The target is a hydrogenase maturation protease from an unclassified Synechococcus. Its binding site combines helices and loops, with a leucine-rich hydrophobic patch bordered by polar and charged side chains.

Target sequence: MAGVSADTWQRRHDLLIGWGNGLRQDDGVGLLIAERVEGWSRPGLEVLAIPQLTPELASRLAEAARVLFVDAALAAACPDPGWTLERLPGWSPGPQPLSHHASPSALLQLAGRLYGRTPPAWQLLVRAHSCELGTELTAATAALLPAALAAVGRWCGDA

Starting design, a minibinder of 63 residues: SAAREAYDKGLDALLNYAEAGDDPRLRDRAERVVDRQIREAARAPGGEEVRRTLEDYRRRMFG

Structure prediction before any mutation:
Amino acid sequence: MAGVSADTWQRRHDLLIGWGNGLRQDDGVGLLIAERVEGWSRPGLEVLAIPQLTPELASRLAEAARVLFVDAALAAACPDPGWTLERLPGWSPGPQPLSHHASPSALLQLAGRLYGRTPPAWQLLVRAHSCELGTELTAATAALLPAALAAVGRWCGDA
Amino acid sequence: SAAREAYDKGLDALLNYAEAGDDPRLRDRAERVVDRQIREAARAPGGEEVRRTLEDYRRRMFG
């Protein structure tokens, strides 16, 4: 049983994982949000800004207190106001992030099967308006950032 | 290293299988990939711990 001792009051940290492609305009919004939140320097929050979800994250998930996955999504998955922050059920094929790789649901399942634990998990999706080559968000997606970041702040405070 | 590569490939196959929701057709492919990586780890210098780990994962995922 790695990670927890009955003789110490060690806490698992909350984990925020933002991912995407920073060379594809709005597909970088998860990375940007993660970078902004990392700059908040909140105690007890670990932040990962990575290009894609990978299987070795399963062990990190198993040890997290809570996890927030952050990515872009197509407009059909993110109706007005252009972002959503919702609890993920234990396992469920829900609205998919824009990035084409393993889903948060699959990672949570892997964590449970390999390491015996899945954390409570949430997903923040932000509407992507364009994913052409480019390092900057479109103005439309950038306009969503203040509300999305406020939602992350509320999520951090609910711990 | 060859041992680390076997670990990464084995774990990736398990993630892809989990993404597919335990589809029986994909289960066979995932098992074959994991079994190959167990053999690669067994042949790799310093690969005994990876081999044991992948065998444990195999048992947990496929029963």

The structures and effects on binding described here are computed guesses, presumably reasonable ones, and none has been measured.

In the starting design, the binder's first helix sets L11 against target P55 and E56, and L15 among target P55, A102, A106, L107 and L110. Binder E19 hydrogen-bonds to target S103, and binder D22, in the following loop, forms a salt bridge with target R113. From the binder's third helix, Y57, R60 and M61 gather around target L114. Each mutant is made from the running best, initially this design, and compared with it.

What does Y17W, a larger aromatic ring in the binder's first helix, do?

Prediction: It is expected to hurt. Binder Y17 only grazes target R113, yet with tryptophan the binder cannot be placed reliably on the target. So light a contact does not explain the loss. The starting design remains the running best.

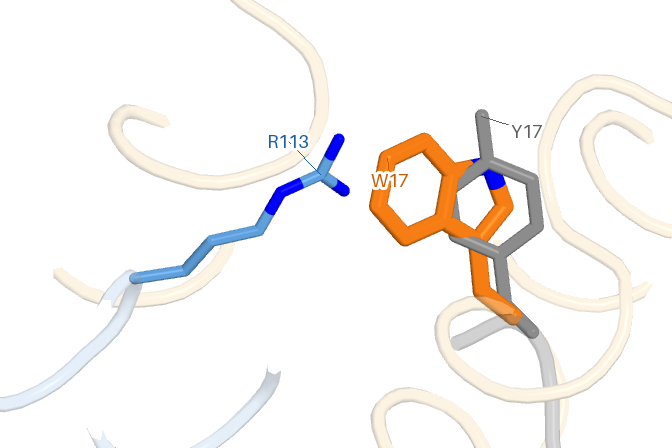
Y17W near target R113, with the mutant laid onto the earlier pose, the old side chain in gray, the new one in orange and the target in blue. Only one of the repeated predictions is pictured each time, with dashes for its possible hydrogen bonds; only those that persist from model to model count as bonds in the text.

What happens when L14A shortens a side chain in the same helix?

Prediction: Predicted affinity falls sharply. Binder L14 just brushes target L110, and the alanine mutant has no dependable binding position. The leucine may support the binder's own fold or the residues around it, although the target contacts cannot show this. L14 stays.

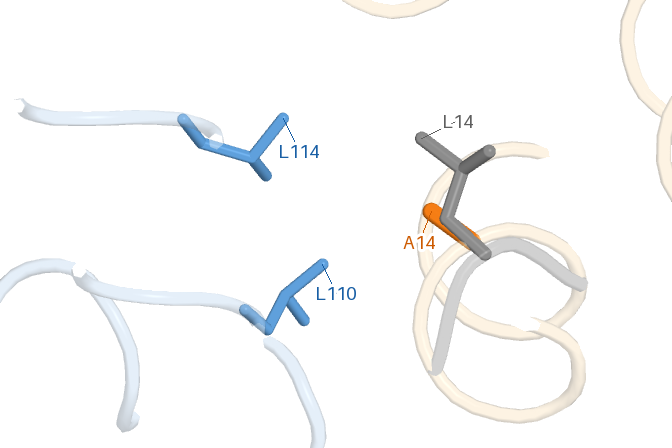
L14A laid onto the earlier pose, with target L110 and L114.

How does Y57M, in the binder's third helix, fare?

Prediction: The result is a large predicted loss. Binder Y57 lies against target L114 and Y115 and hydrogen-bonds to the latter, whereas the placement of the methionine mutant is uncertain. Methionine is hydrophobic, but it has neither the rigid ring nor the hydroxyl, and this mutant alone cannot say which matters. Tyrosine is kept.

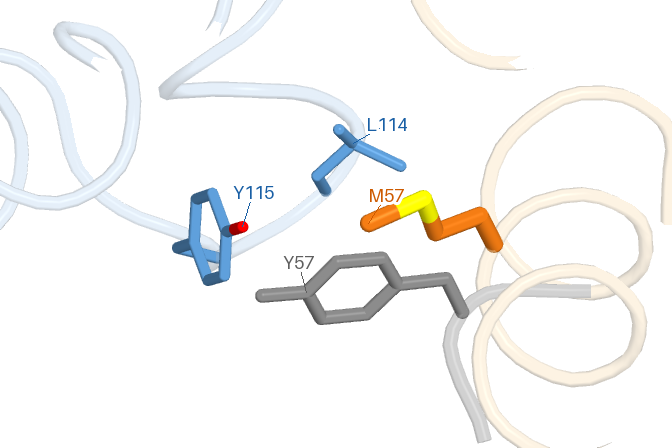
Y57M with target L114 and Y115.

What follows from A18I, which puts a branched side chain in the first helix?

Prediction: This substitution is expected to help. Binder A18 hardly reaches target W91, A106 and Q109, while isoleucine nestles against target A106, Q109 and L110. Its extra carbons probably fill space that alanine leaves open. Elsewhere, binder L14 now meets target L114, binder E19 loses its hydrogen bond to the side chain of target S103, and binder D22 loses its salt bridge. Better packing appears to outweigh those losses, and the A18I mutant becomes the running best.

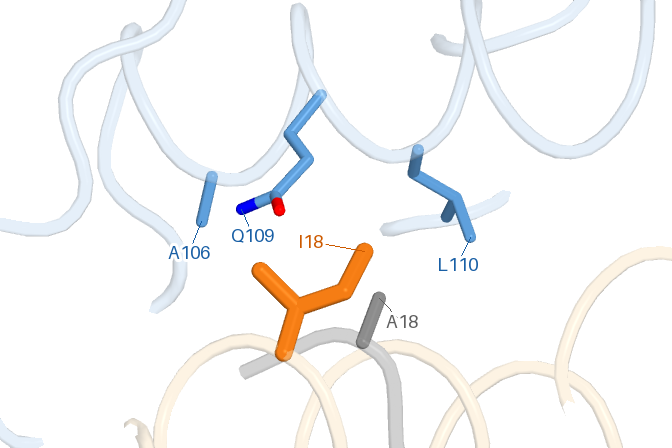
A18I with target A106, Q109 and L110.

With I18 in place, what does the acidic substitution Y17D do?

Prediction: Predicted affinity drops steeply. Aspartate could in principle pair with target R113, which the tyrosine skims, but no trustworthy arrangement of the complex emerges. A nearby opposite charge is apparently no replacement for the ring, and the substitution is set aside.

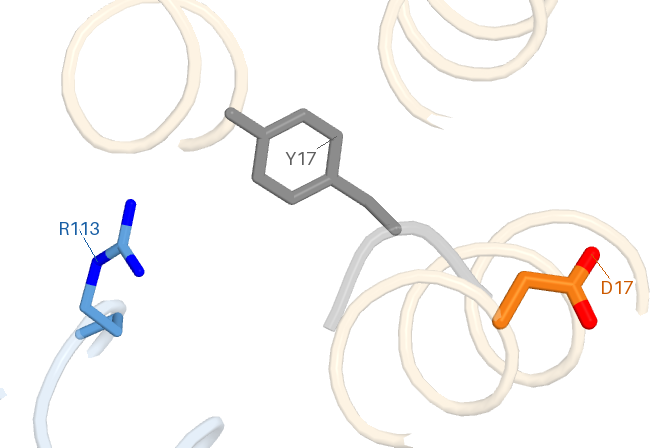
Y17D laid onto the earlier pose, with target R113.

And Y17I, a hydrophobic side chain at that position?

Prediction: It too is expected to hurt badly. Isoleucine gives up the light touch on target R113 and finds no lasting contact in its place. Since tryptophan, aspartate and isoleucine all fall short, tyrosine's particular shape may matter, perhaps within the binder itself. The running best keeps Y17.

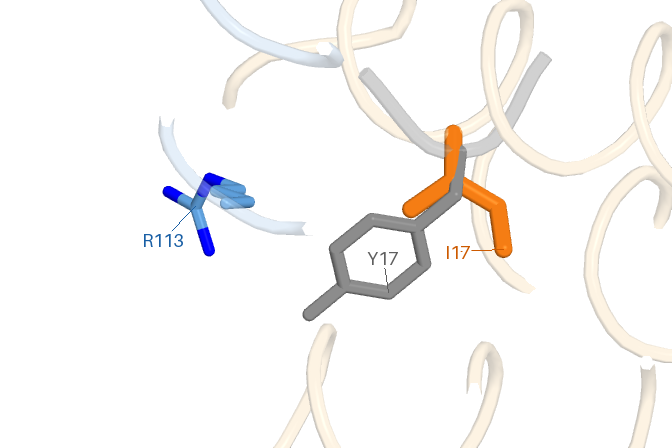
Y17I with target R113.

What is the effect of I18S, which makes this first-helix position small and polar?

Prediction: A large predicted loss follows. Binder I18 fits against target A106, Q109 and L110, and with serine the binder has no well-defined seat. Together with the alanine comparison, this suggests that the spot needs hydrophobic bulk. I18 is retained.

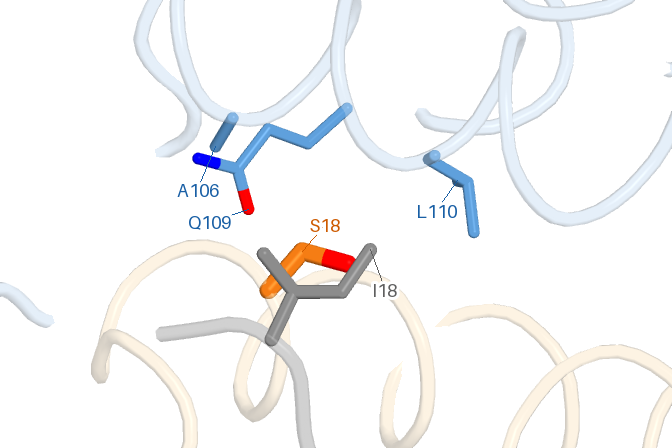
I18S with target A106, Q109 and L110.

What comes of E19D, which keeps the charge but shortens the side chain?

Prediction: Modelled affinity falls a long way. In the running best, binder E19 reaches from the first helix to rest on target A106, while the aspartate mutant cannot be positioned with confidence. The missing methylene may cost that contact, and aspartate is also less favorable in a helix. Glutamate stays.

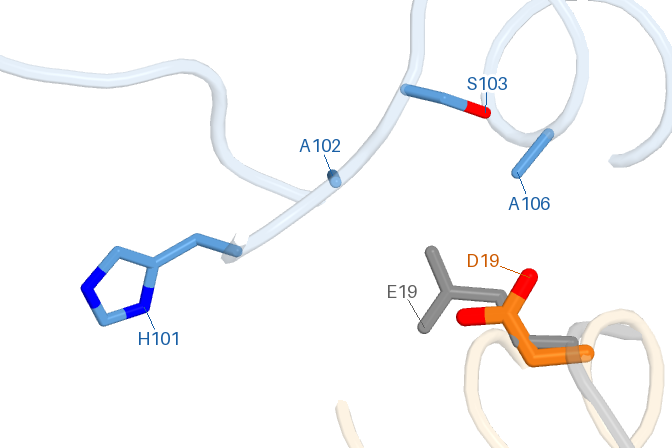
E19D with target H101, A102, S103 and A106.

How does the charge reversal D12R, in the first helix, turn out?

Prediction: Predicted affinity rises greatly. Binder D12 scarcely meets target P55, whereas arginine lies against it. The long aliphatic stem plausibly suits the proline ring, and replacing a negative charge may also help near target E56. D12R joins A18I in the running best.

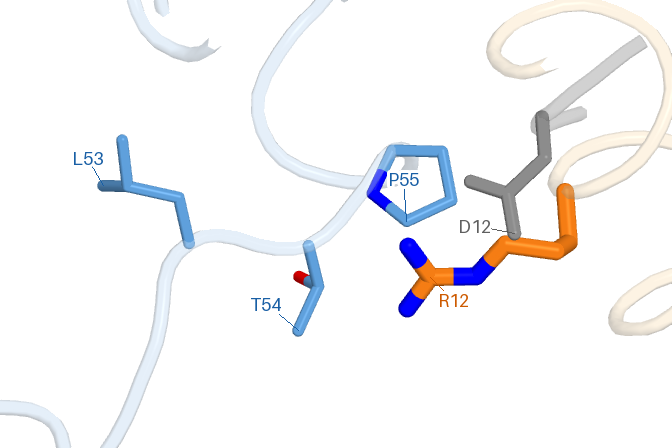
D12R with target L53, T54 and P55.

What does an arginine do one position earlier, as L11R?

Prediction: It brings a large predicted loss. Binder L11 sits against target P55 and E56, and with arginine the binding geometry becomes unreliable. Despite the nearby acid, this position seems to need a nonpolar side chain, perhaps because a charge would be partly buried. L11 stays.

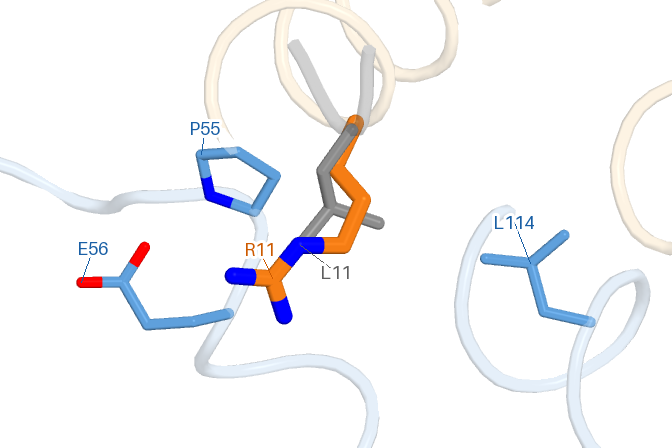
L11R with target P55, E56 and L114.

What about an aromatic ring there, as L11Y?

Prediction: This is also expected to hurt severely. Leucine's fit against target P55 and E56 gives way to a complex of uncertain structure. Arginine and tyrosine are both longer than leucine and polar at the tip, so either size or polarity could account for both results. The running best is unchanged.

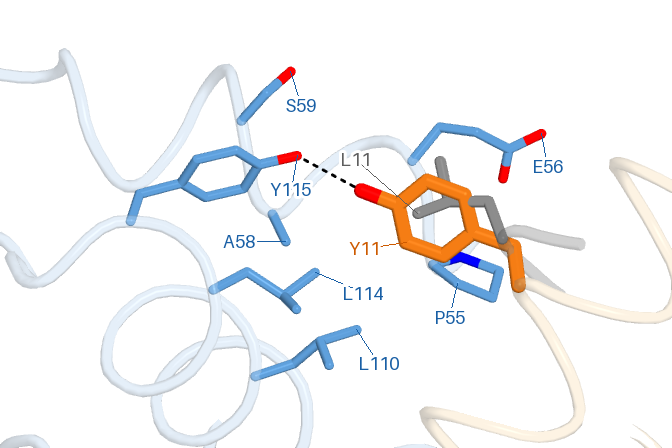
L11Y with target P55, E56, A58, S59, L110, L114 and Y115.

What happens with D8R, a charge reversal nearer the start of the first helix?

Prediction: There is a predicted gain. Binder D8 holds a negative charge close to the equally negative target E56. Arginine makes only glancing contact with that glutamate, so the benefit more likely comes from relieving repulsion than from a firm new pairing. D8R is carried forward with D12R and A18I.

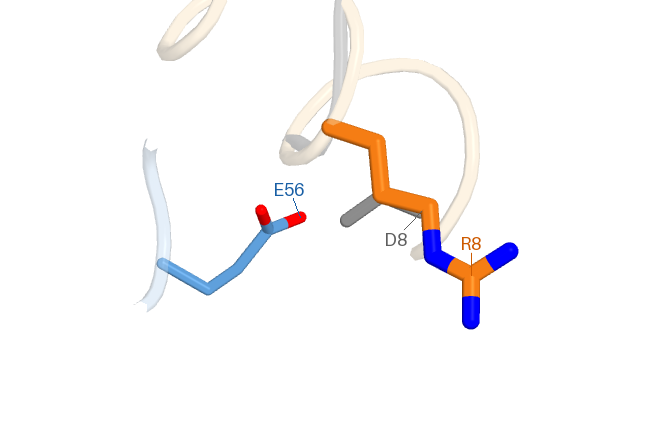
D8R with target E56, the old binder laid onto the new pose.

How does A20Y, which adds a ring near the end of the first helix, fare?

Prediction: Predicted affinity falls. Binder A20 has no consistent contact with the target, while tyrosine reaches target L98, and the salt bridge between binder D22 and target R113 returns. These additions leave the loss unexplained, and show that more contacts need not mean a better design. A20 is kept.

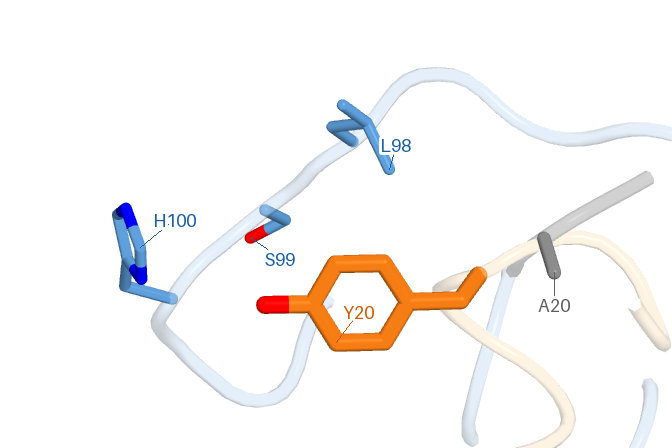
A20Y with target L98, S99 and H100.

What does M61G, which removes a side chain from the third helix, do?

Prediction: It is expected to hurt. In the running best, binder M61 leans on target R113 and L114 and makes a backbone hydrogen bond to R113. Glycine preserves the bond but loses the packing, and it may also loosen the helix. A new contact between binder I18 and target R113 apparently does not compensate, so M61 stays.

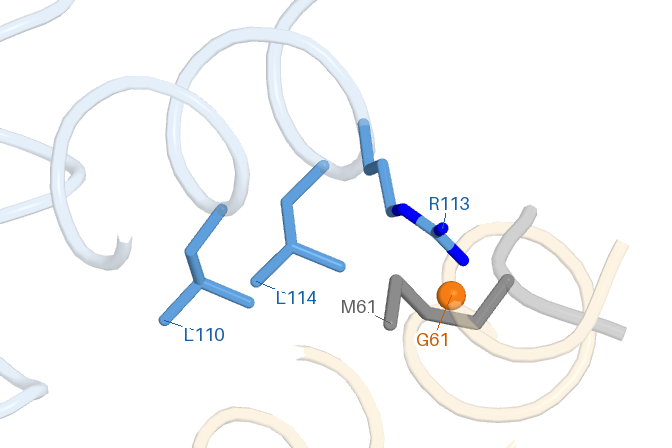
M61G with target L110, R113 and L114.

What is the effect of L26W, in the binder's second helix?

Prediction: Predicted affinity is about the same. Neither leucine nor tryptophan engages the target consistently, which probably explains the tolerance. Elsewhere, binder I18 picks up contact with target R113, while binder M61 loses its backbone hydrogen bond to that residue. The running best keeps L26.

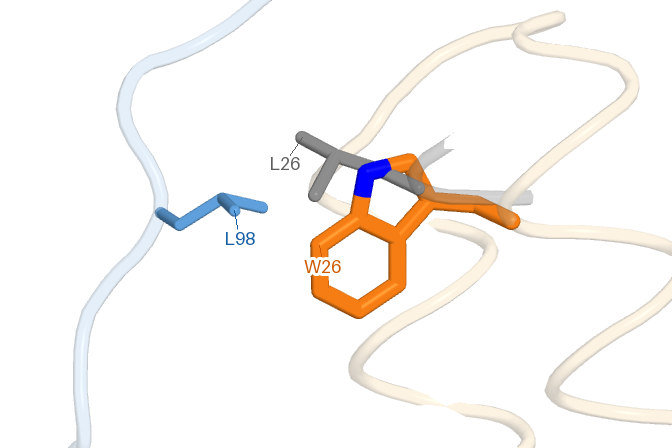
L26W with target L98.

What happens when Y57F takes the hydroxyl off the third helix's tyrosine?

Prediction: Little change in binding is expected. Phenylalanine still rests against target L114 and Y115 but cannot make the hydrogen bond to Y115, and binder D22 regains its salt bridge with target R113. Set beside Y57M, this suggests that the aromatic ring matters more than the hydroxyl. The substitution is not carried forward.

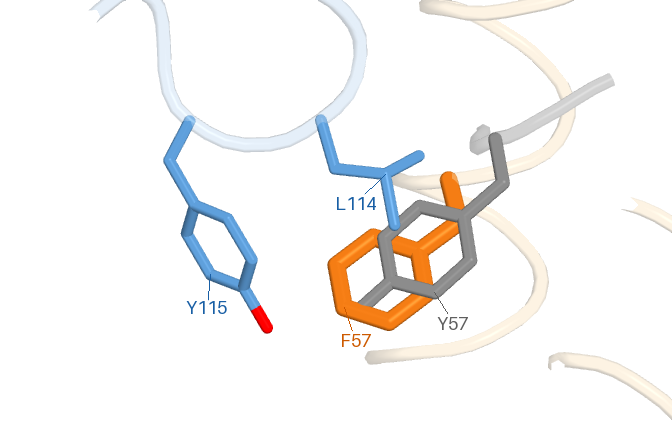
Y57F with target L114 and Y115.

The best design overall combines D8R, D12R and A18I, for a large predicted gain over the start.

Its sequence: SAAREAYRKGLRALLNYIEAGDDPRLRDRAERVVDRQIREAARAPGGEEVRRTLEDYRRRMFG

Its interface is modelled with confidence. In this complex, binder R12 also hydrogen-bonds to the backbone of target H100, and binder I18 extends its packing to target W91. Binder E19 and R60 hydrogen-bond to the backbones of target S103 and L114, respectively.

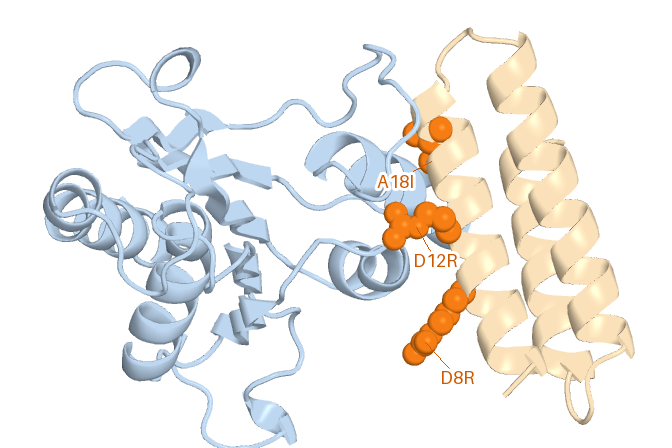
The whole final complex, with the target in pale blue, the binder in pale orange and the side chains changed by D8R, D12R and A18I as orange spheres.

For this target, the predictions favor a binder whose first helix presents a hydrophobic face. That means leucine at binder position 11 against target P55 and E56, leucine at 14 beside target L114, and a bulky nonpolar residue such as isoleucine at 18 against target A106, Q109 and L110. Binder L15 lies in the middle of this face, although no mutant tests it. Near target P55 and E56, arginine is favored over aspartate at binder positions 8 and 12. The predictions also favor glutamate at binder position 19 and tyrosine at 17, the latter for reasons the contacts do not reveal. On the third helix, they favor an aromatic ring at 57 against target L114 and Y115, and a side chain such as methionine at 61 to cover target R113 and L114.

The changes they disfavor in the binder are shrinking positions 14, 18, 19 or 61, putting a long, polar-tipped residue at 11, placing tyrosine at 20, and giving up the tyrosine at 17 or the ring at 57.